Interviewer: What surface does this minibinder cover, and what are the sequences?

Target: MQESALFIGNLTDIADQDVSRFNVHGVDIAVYRVGDEVFATSNICTHGKAFLSDGYFENFEIECPLHQGRFDVRSGAALCKPLTEDLATYRVEIVEGHVYLEFPCSNN

Starting binder: PSLRERRREAAEAELRRVLLEMKEAIDRGELDPAESYRKALAAVRLFESEEDITDTIVETLDPMTKAQRRAIYAILKEVLAVWEAEQ

Predicted complex (target, then binder):
């Protein structure tokens, strides 16, 4: 564990095949679980700023609830119009069923 | 403020009012999707900009619960699709 890694929950408490919303040090984060894999992105859709955690998650893709734009949750890649900007992603580590989010330390 | 700015502000106020009315109806278990759709569509038709519509929606819904936001989004995505088709 590095000092920037923050515990966000146990794997068993994160809804499988779904997206969950976390506030991590004031940052709105969407967390996605597929079996033993967990991914994390900004929760804010880059097109309309709707919450992705209110959207529809399937097949490693998150669909914005308002504009139906889709992103790949593994890379943050914008997959279709009207999207023009990728999502920020965050590295996730799972250690003995404990889920940690790597968050950049403030350089201020 | 300019006439265009006053129209935008009035459109934003009307949409906000409609969205908050939907929240209240949800809280009472009385949301009528057809009525809500018609009111929301009428409100978004006052706008010239999709960005202003979506900014107003997101700002208004932000303090609501997830269940409330999802119920409202189910209506709004069709409303916005119609508005976009009319442009």
């Amino acid at each position: 564990m590095q000092e920037s890694a923050l515990f966000i929950g146990n794997l068993t408490d994160i809804a499988d095949q779904d997206v969950s919303r976390f506030n991590v040090h004031g940052v709105d984060i969407a967390v996605y679980r597929v079996g033993d894999e967990v991914f994390a992105t900004s929760n804010i859709c880059t097109h309309g700023k709707a919450f992705l955690s209110d959207g529809y998650f399937e097949n490693f893709e998150i669909e914005c609830p308002l504009h139906q734009g889709r992103f790949d949750v593994r890379s943050g890649a914008a997959l279709c119009k009207p999207l023009t900007e990728d999502l920020a992603t965050y590295r996730v580590e799972i250690v003995e069923g404990h889920v940690y989010l790597e968050f950049p330390c403030s350089n201020n | 403020p300019s006439l265009r700015e006053r129209r935008r502000e009035a459109a934003e106020a009307e949409l906000r009012r409609v969205l908050l009315e939907m929240k209240e109806a949800i809280d009472r278990g009385e949301l009528d999707p057809a009525e809500s759709y018609r009111k929301a569509l009428a409100a978004v038709r006052l706008f010239e900009s999709e960005e202003d519509i979506t900014d107003t929606i997101v700002e208004t819904l932000d303090p609501m619960t997830k269940a409330q936001r999802r119920a409202i989004y189910a209506i709004l995505k069709e409303v916005l699709a119609v508005w976009e088709a009319e442009q």

Designer: It covers a patch of naphthalene 1,2-dioxygenase from Paraburkholderia aromaticivorans, centered on the target's loops at His47 to Phe51 and Pro65 to His67 and its helical Ser53 and Asp54. Binder positions 50 to 62 lie in helix 3, and 66 to 84 in helix 4. All structures and binding effects here are computed, not measured.

Interviewer: Take T54F/V58P/K66N. What do the old binder residues touch on the target?

Designer: Thr54 rests on His67, Val58 on Lys49 and Ala50, and Lys66 hydrogen-bonds to the Ser53 backbone. Computed binding goes down, and the mutant has no reliable pose. Proline may distort helix 3. The starting design remains the current lead.

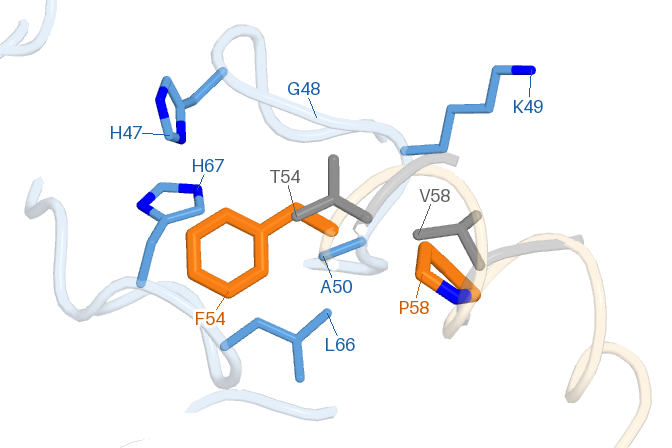
V58P and T54F near target Lys49, Ala50 and His67, with old side chains gray, new ones orange and target residues blue. Throughout, dashed lines are the polar contacts of just the one model drawn; the text counts only contacts that most of the models share.

Interviewer: And T54E/I57L?

Designer: Thr54 meets target His67, and Ile57 meets Leu66. Predicted affinity increases, making this the current lead. Binder Glu54 lies against Gly48, while Leu57 only grazes Leu66. These contacts don't explain the gain.

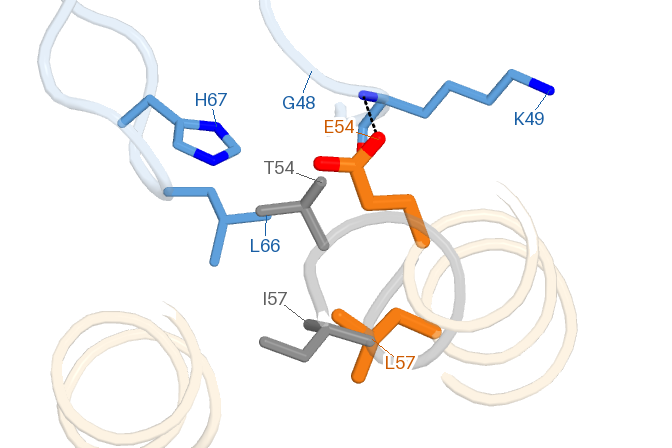
T54E and I57L with target Gly48, Leu66 and His67.

Interviewer: What about V58A/L80M?

Designer: Val58 now touches target Lys49 and Phe51, and Leu80 touches Leu66. Computed binding goes up sharply, so both substitutions carry forward. Ala58 keeps Phe51 and Met80 keeps Leu66, while binder Lys66 gains a hydrogen bond to the Val19 backbone and Lys77 reaches Gln68. A smaller residue at 58 may let the helices settle closer, though methionine could contribute too.

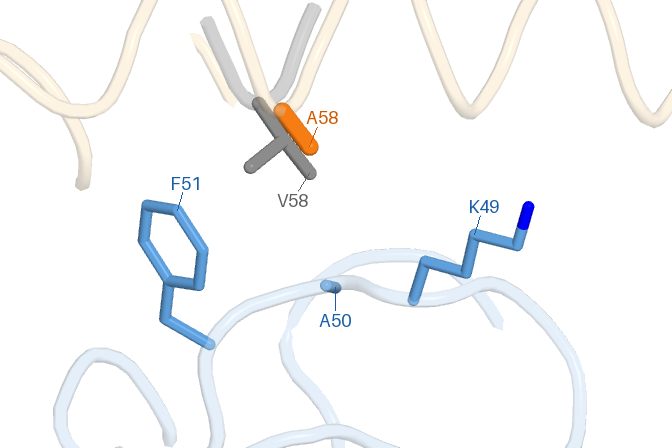
V58A beside target Lys49, Ala50 and Phe51.

Interviewer: How does D55E/R69D fare?

Designer: Asp55 forms a salt bridge with target Lys49. Arg69 forms one with target Asp54 and leans on Phe51, despite the like charge of Arg21 nearby. Predicted affinity is far lower, with no dependable pose. An aspartate at 69 would probably repel its former partner.

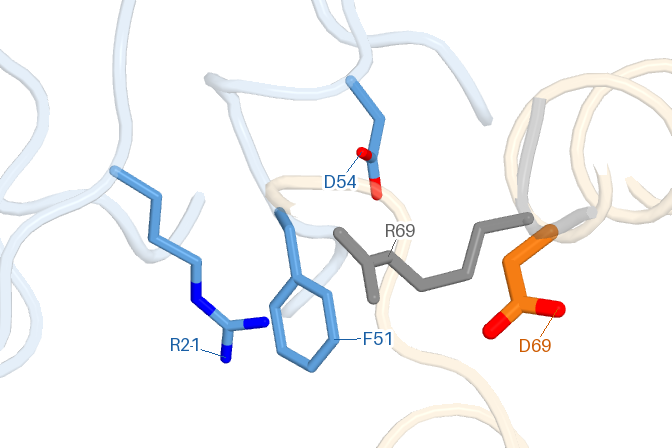
R69D overlaid on the current lead's pose, with target Arg21, Phe51 and Asp54.

Interviewer: And E50R/R70M/L76K?

Designer: Glu50 hydrogen-bonds to target His67, Arg70 bonds to the Asp54 backbone and touches Tyr56, and Leu76 skims Leu66. The mutant is inferior by the score. Arg50 only brushes His47, Met70 lies against Asp54 and Pro65, and Lys76 meets Leu66. Binder Lys66 also loses its backbone bonds, and the new contacts apparently don't compensate.

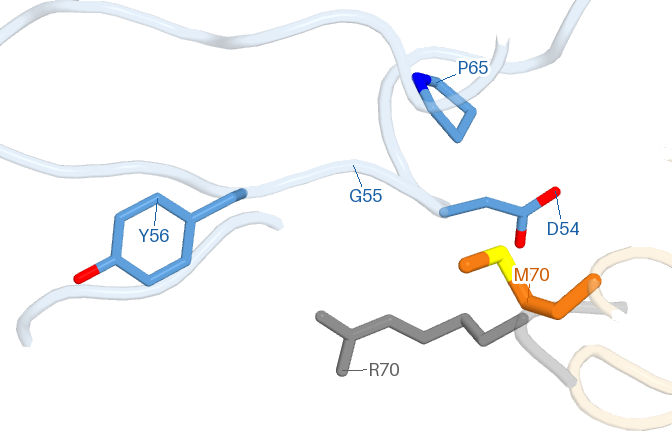
R70M with target Asp54, Tyr56 and Pro65.

Interviewer: What happens with E54D/K66E?

Designer: Glu54 sits against target Gly48, and Lys66 bonds to the backbones of Val19 and Ser53. Predicted affinity decreases. The aspartate keeps Gly48, but binder Glu66 cannot donate those hydrogen bonds and puts negative charge near target Asp54, the likelier cost.

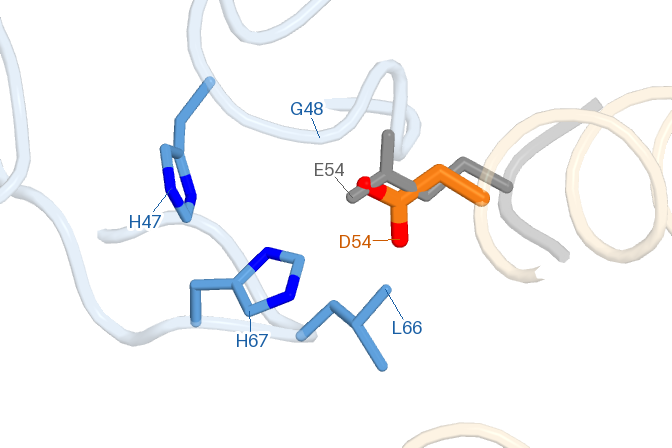
E54D near target Gly48 and His67.

Interviewer: Consider D55W/R70F/E84T.

Designer: Asp55 pairs with target Lys49, Arg70 holds the Asp54 backbone, and Glu84 hydrogen-bonds to His67. The calculation strongly disfavors this mutant. Trp55 lies against Lys49, while Phe70 and Thr84 find no lasting partner. Binder Glu51 loses its salt bridge to Lys49 too, so missing polar links probably matter.

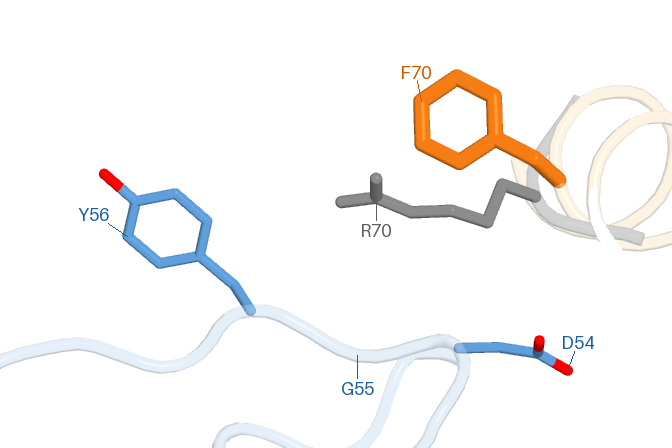
R70F with target Asp54, Gly55 and Tyr56.

Interviewer: And E51A/E54A/L61D?

Designer: Glu51 pairs with target Lys49, Glu54 meets Gly48, and Leu61 grazes Phe51. Computed binding goes down steeply, and the placement becomes uncertain. Removing a salt bridge and putting charge beside an aromatic ring could both hurt.

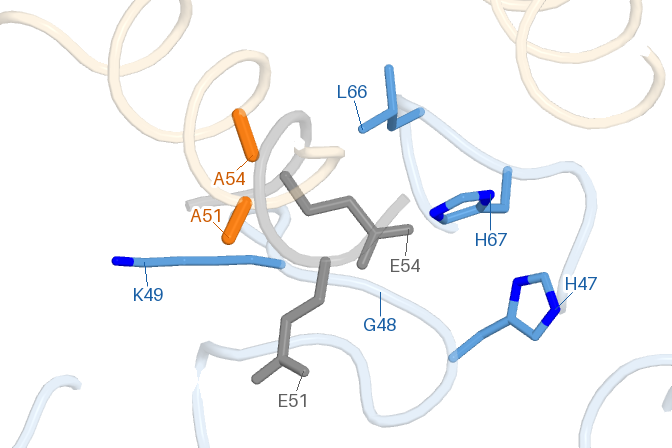
E54A and E51A near target Gly48 and Lys49.

Interviewer: What about E51R/E54Q/E84I?

Designer: The glutamates contact target Lys49, Gly48 and His67, respectively. Predicted affinity is much lower. Gln54 touches Gly48 and His67, but Arg51 has no stable partner and Ile84 only skims His67. Arginine presumably suits Lys49 poorly, and isoleucine's side chain cannot hydrogen-bond.

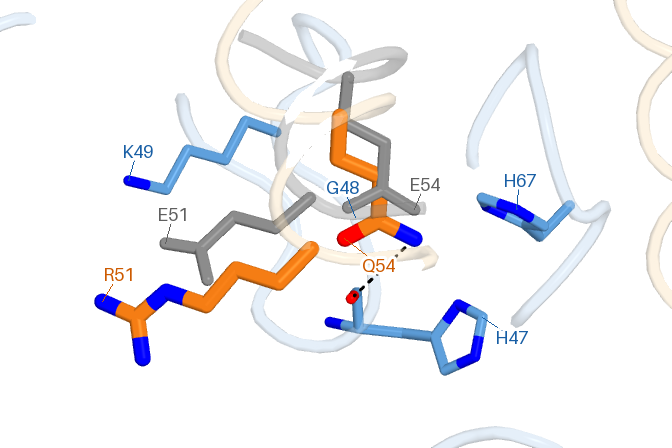
E54Q and E51R with target Gly48, Lys49 and His67.

Interviewer: How about R70M/Y73R/L76Y?

Designer: Arg70 holds target Asp54, and Leu76 brushes Leu66. Tyr73 nestles among Ala50, Asp54, Pro65 and Leu66, hydrogen-bonding to the Phe51 backbone. The mutant is far inferior by the score and lacks a trustworthy pose. Arginine may fit badly in the ring's largely nonpolar niche.

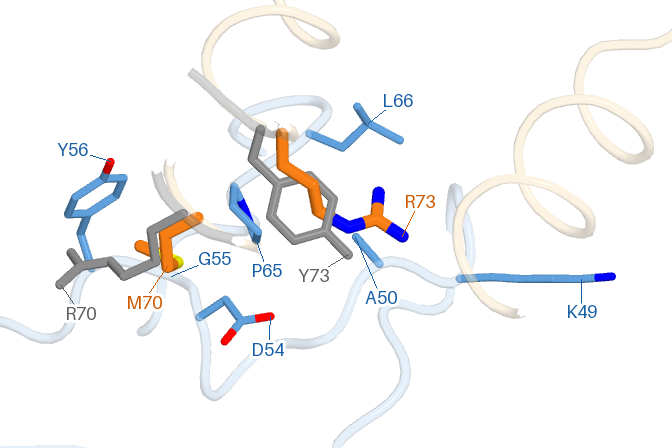
Y73R and R70M overlaid on the current lead's pose, with target Ala50, Asp54, Pro65 and Leu66.

Interviewer: And L61A/Y73L?

Designer: Leu61 lightly touches target Phe51, and Tyr73 bonds to its backbone. Predicted affinity decreases greatly. Ala61 loses contact, and Leu73 keeps only Asp54 and Pro65. Binder Asp62 lets go of Arg21 and Phe51. New polar links from Glu54 and Lys77 seemingly cannot make up for this.

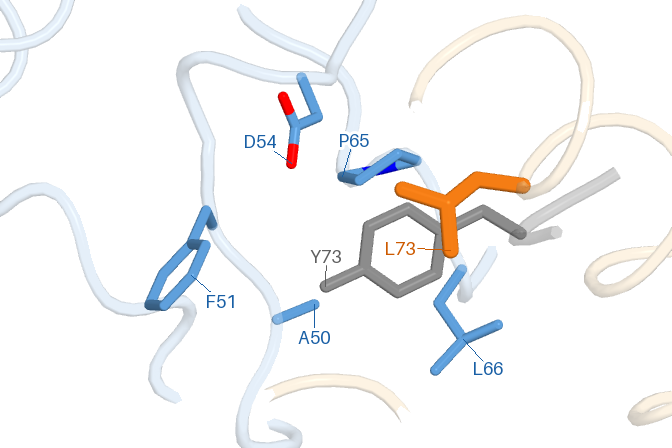
Y73L with target Phe51, Asp54 and Pro65.

Interviewer: What does A58L/R70H/K77W do?

Designer: Ala58 touches target Phe51, Arg70 touches Asp54 and Tyr56, and Lys77 lies along Leu66 and Gln68. Computed binding goes down a long way. Leu58 adds Ile44, Lys49 and Ala50, but His70 loses Tyr56 and Trp77 loses Leu66. Binder Glu50's bond to His67 also disappears. Bulk at 58 may push the helix out of place despite the added contacts.

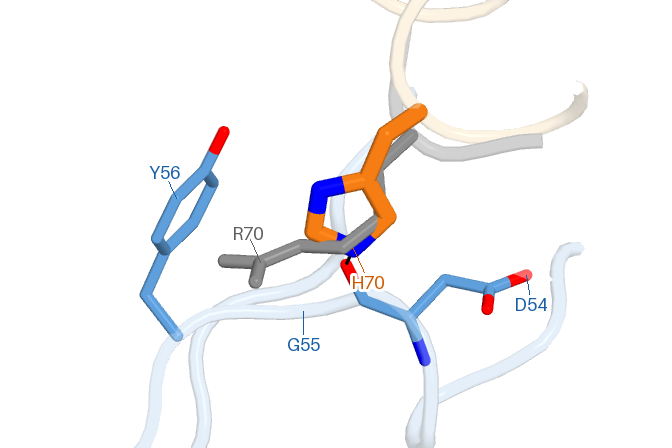
R70H beside target Asp54 and Tyr56.

Interviewer: And E51D/D62K/Y73R?

Designer: Glu51 pairs with target Lys49, Asp62 with Arg21, and Tyr73 occupies its niche by Pro65. This is heavily disfavored by the calculation, with no settled pose. Lys62 would face a like charge, probably compounding the loss of the ring.

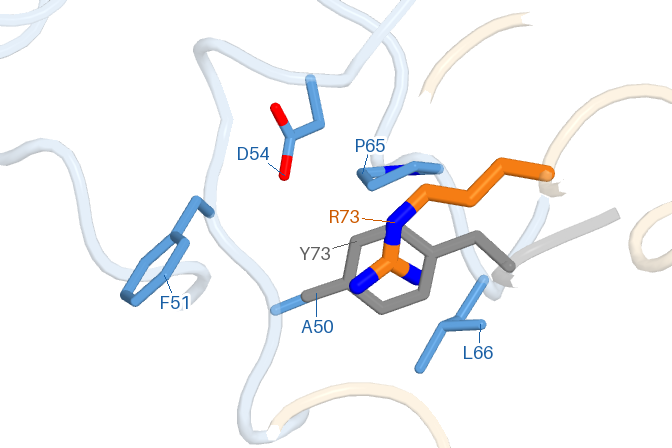
Y73R with target Ala50, Phe51, Pro65 and Leu66.

Interviewer: What about E54R/K66L/K77R?

Designer: Glu54 meets target Gly48, Lys66 bonds to Val19 and Ser53, and Lys77 touches Leu66 and Gln68. Predicted affinity is far lower, and no convincing pose emerges. Leucine cannot supply the lysine's hydrogen bonds, and Arg54 may clash electrostatically with target Lys49.

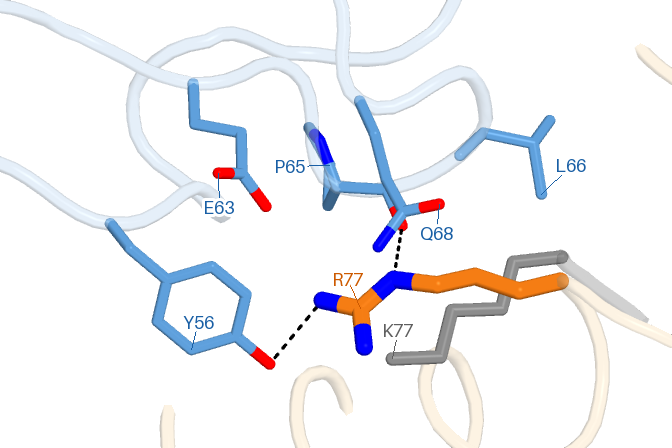
K77R near target Leu66 and Gln68.

Interviewer: Take E54D/Y73F.

Designer: Glu54 rests on target Gly48, and Tyr73 bonds to the Phe51 backbone. Computed binding goes down sharply, leaving the pose unresolved. E54D appeared earlier in a milder loss that kept its pose, so I suspect the missing tyrosine hydroxyl, although it isn't tested alone.

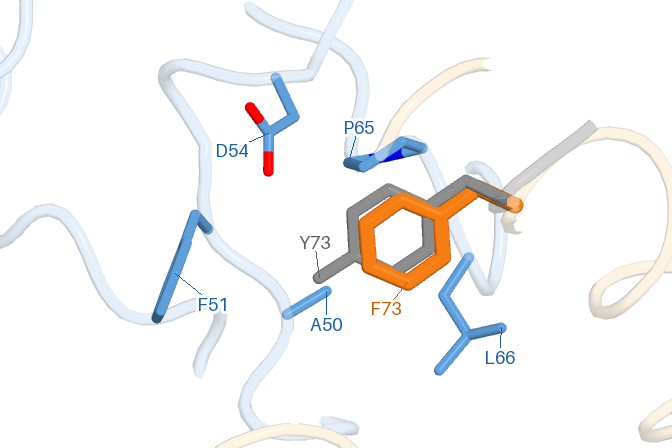
Y73F with target Ala50, Phe51 and Pro65.

Interviewer: And E54T/K66R/L76M?

Designer: Glu54 touches target Gly48, Lys66 bonds to Val19 and Ser53, and Leu76 skims Leu66. The mutant is superior by the score and becomes the current lead. The restored Thr54 keeps Gly48, and Met76 still only grazes Leu66. Binder Arg66 keeps Ser53 and trades Val19 for a salt bridge with Asp18, plausibly the source of the gain.

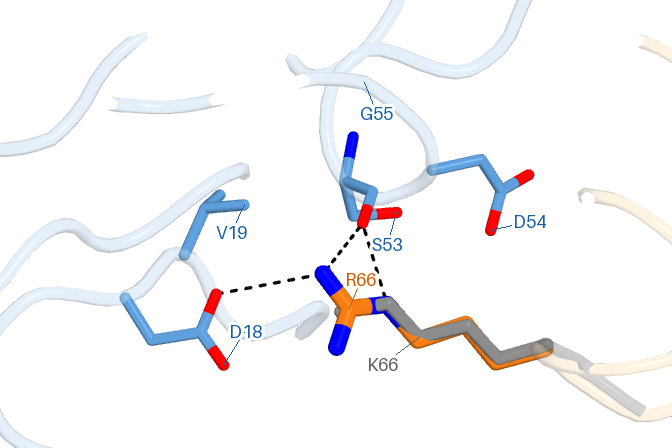
K66R with target Asp18, Val19 and Ser53.

Interviewer: How does E51L/Y73L compare?

Designer: Glu51 pairs with target Lys49, and Tyr73 bonds to the Phe51 backbone. Predicted affinity decreases markedly. Leu51 finds no steady partner, and binder Ala58 shifts from Phe51 to Lys49. Leu73 touches Asp54, Pro65 and Leu66, but nonpolar contact apparently cannot replace the lost polar links.

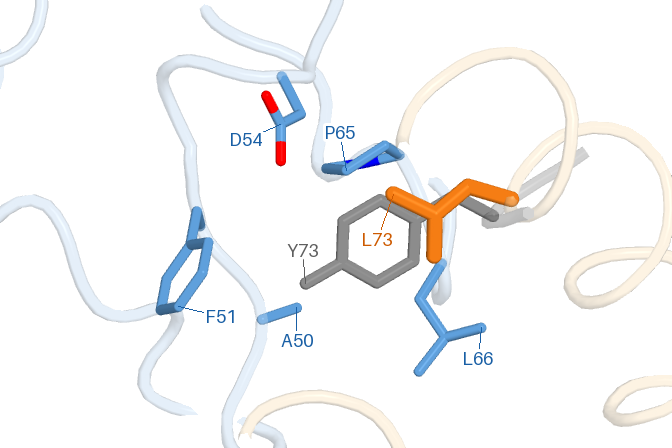
Y73L among target Asp54, Pro65 and Leu66.

Interviewer: And R66Y/Y73E?

Designer: Arg66 holds target Asp18 and Ser53, while Tyr73 sits between the loops. The calculation strongly disfavors the mutant and cannot place it reliably. Tyr66 gives up the charge pairing, and Glu73 would likely be repelled by target Asp54.

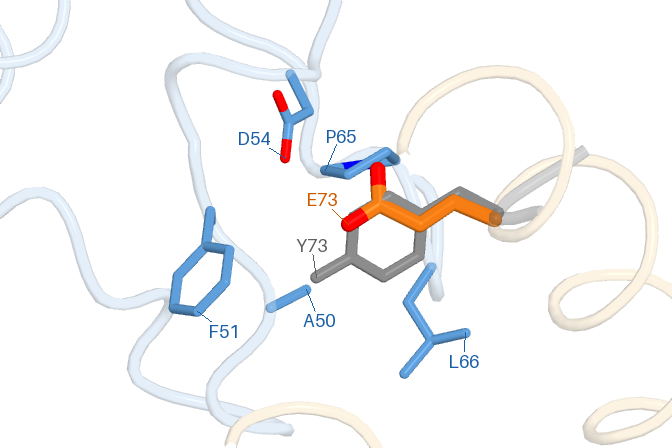
Y73E overlaid on the current lead's pose, with target Phe51, Asp54 and Pro65.

Interviewer: What about T54I/E84L?

Designer: Thr54 meets target Gly48, and Glu84 bonds to His67. Predicted affinity is much lower. Ile54 touches Gly48, Lys49 and His67, but Leu84 makes no lasting contact. Binder Ala58 loses Phe51 and Tyr73 loses its hydrogen bond, suggesting that the interface shifts.

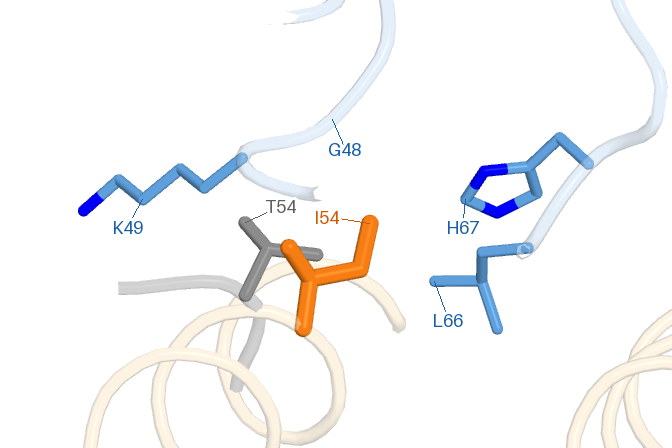
T54I with target Gly48, Lys49 and His67.

Interviewer: Which design is best overall?

Designer: The lead reached with E54T/K66R/L76M. It differs from the start by I57L/V58A/K66R/L76M/L80M, with far higher predicted affinity and a confidently modelled interface.

Final binder: PSLRERRREAAEAELRRVLLEMKEAIDRGELDPAESYRKALAAVRLFESEEDITDTLAETLDPMTRAQRRAIYAIMKEVMAVWEAEQ

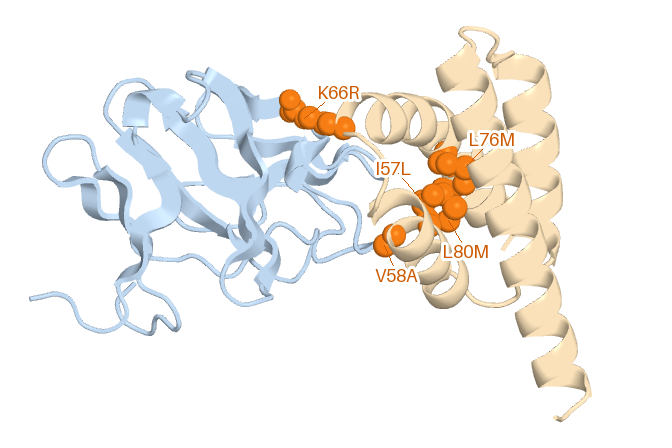
The whole final complex, with the target pale blue, the binder pale orange and side chains that differ from the start as orange spheres.

Interviewer: What does this target want from a binder?

Designer: The substitutions came in groups, so individual roles are inferred. On binder helix 4, the predictions favor tyrosine at 73, with its ring against target Pro65 and Leu66 and its hydroxyl toward the Phe51 backbone. They favor arginines at 66, 69 and 70 facing target Asp18, Ser53 and Asp54, with Lys77 and Met80 covering Leu66.

On helix 3, they favor acids at 51 and 55 for target Lys49 and at 62 for Arg21, a small residue at 58 against Phe51, and threonine or glutamate at 54. Glutamates at 50 and 84 supply hydrogen bonds to His67.

They disfavor reversing those charges, replacing Tyr73, putting proline or bulk at 58, and trading polar links for extra hydrophobic contact.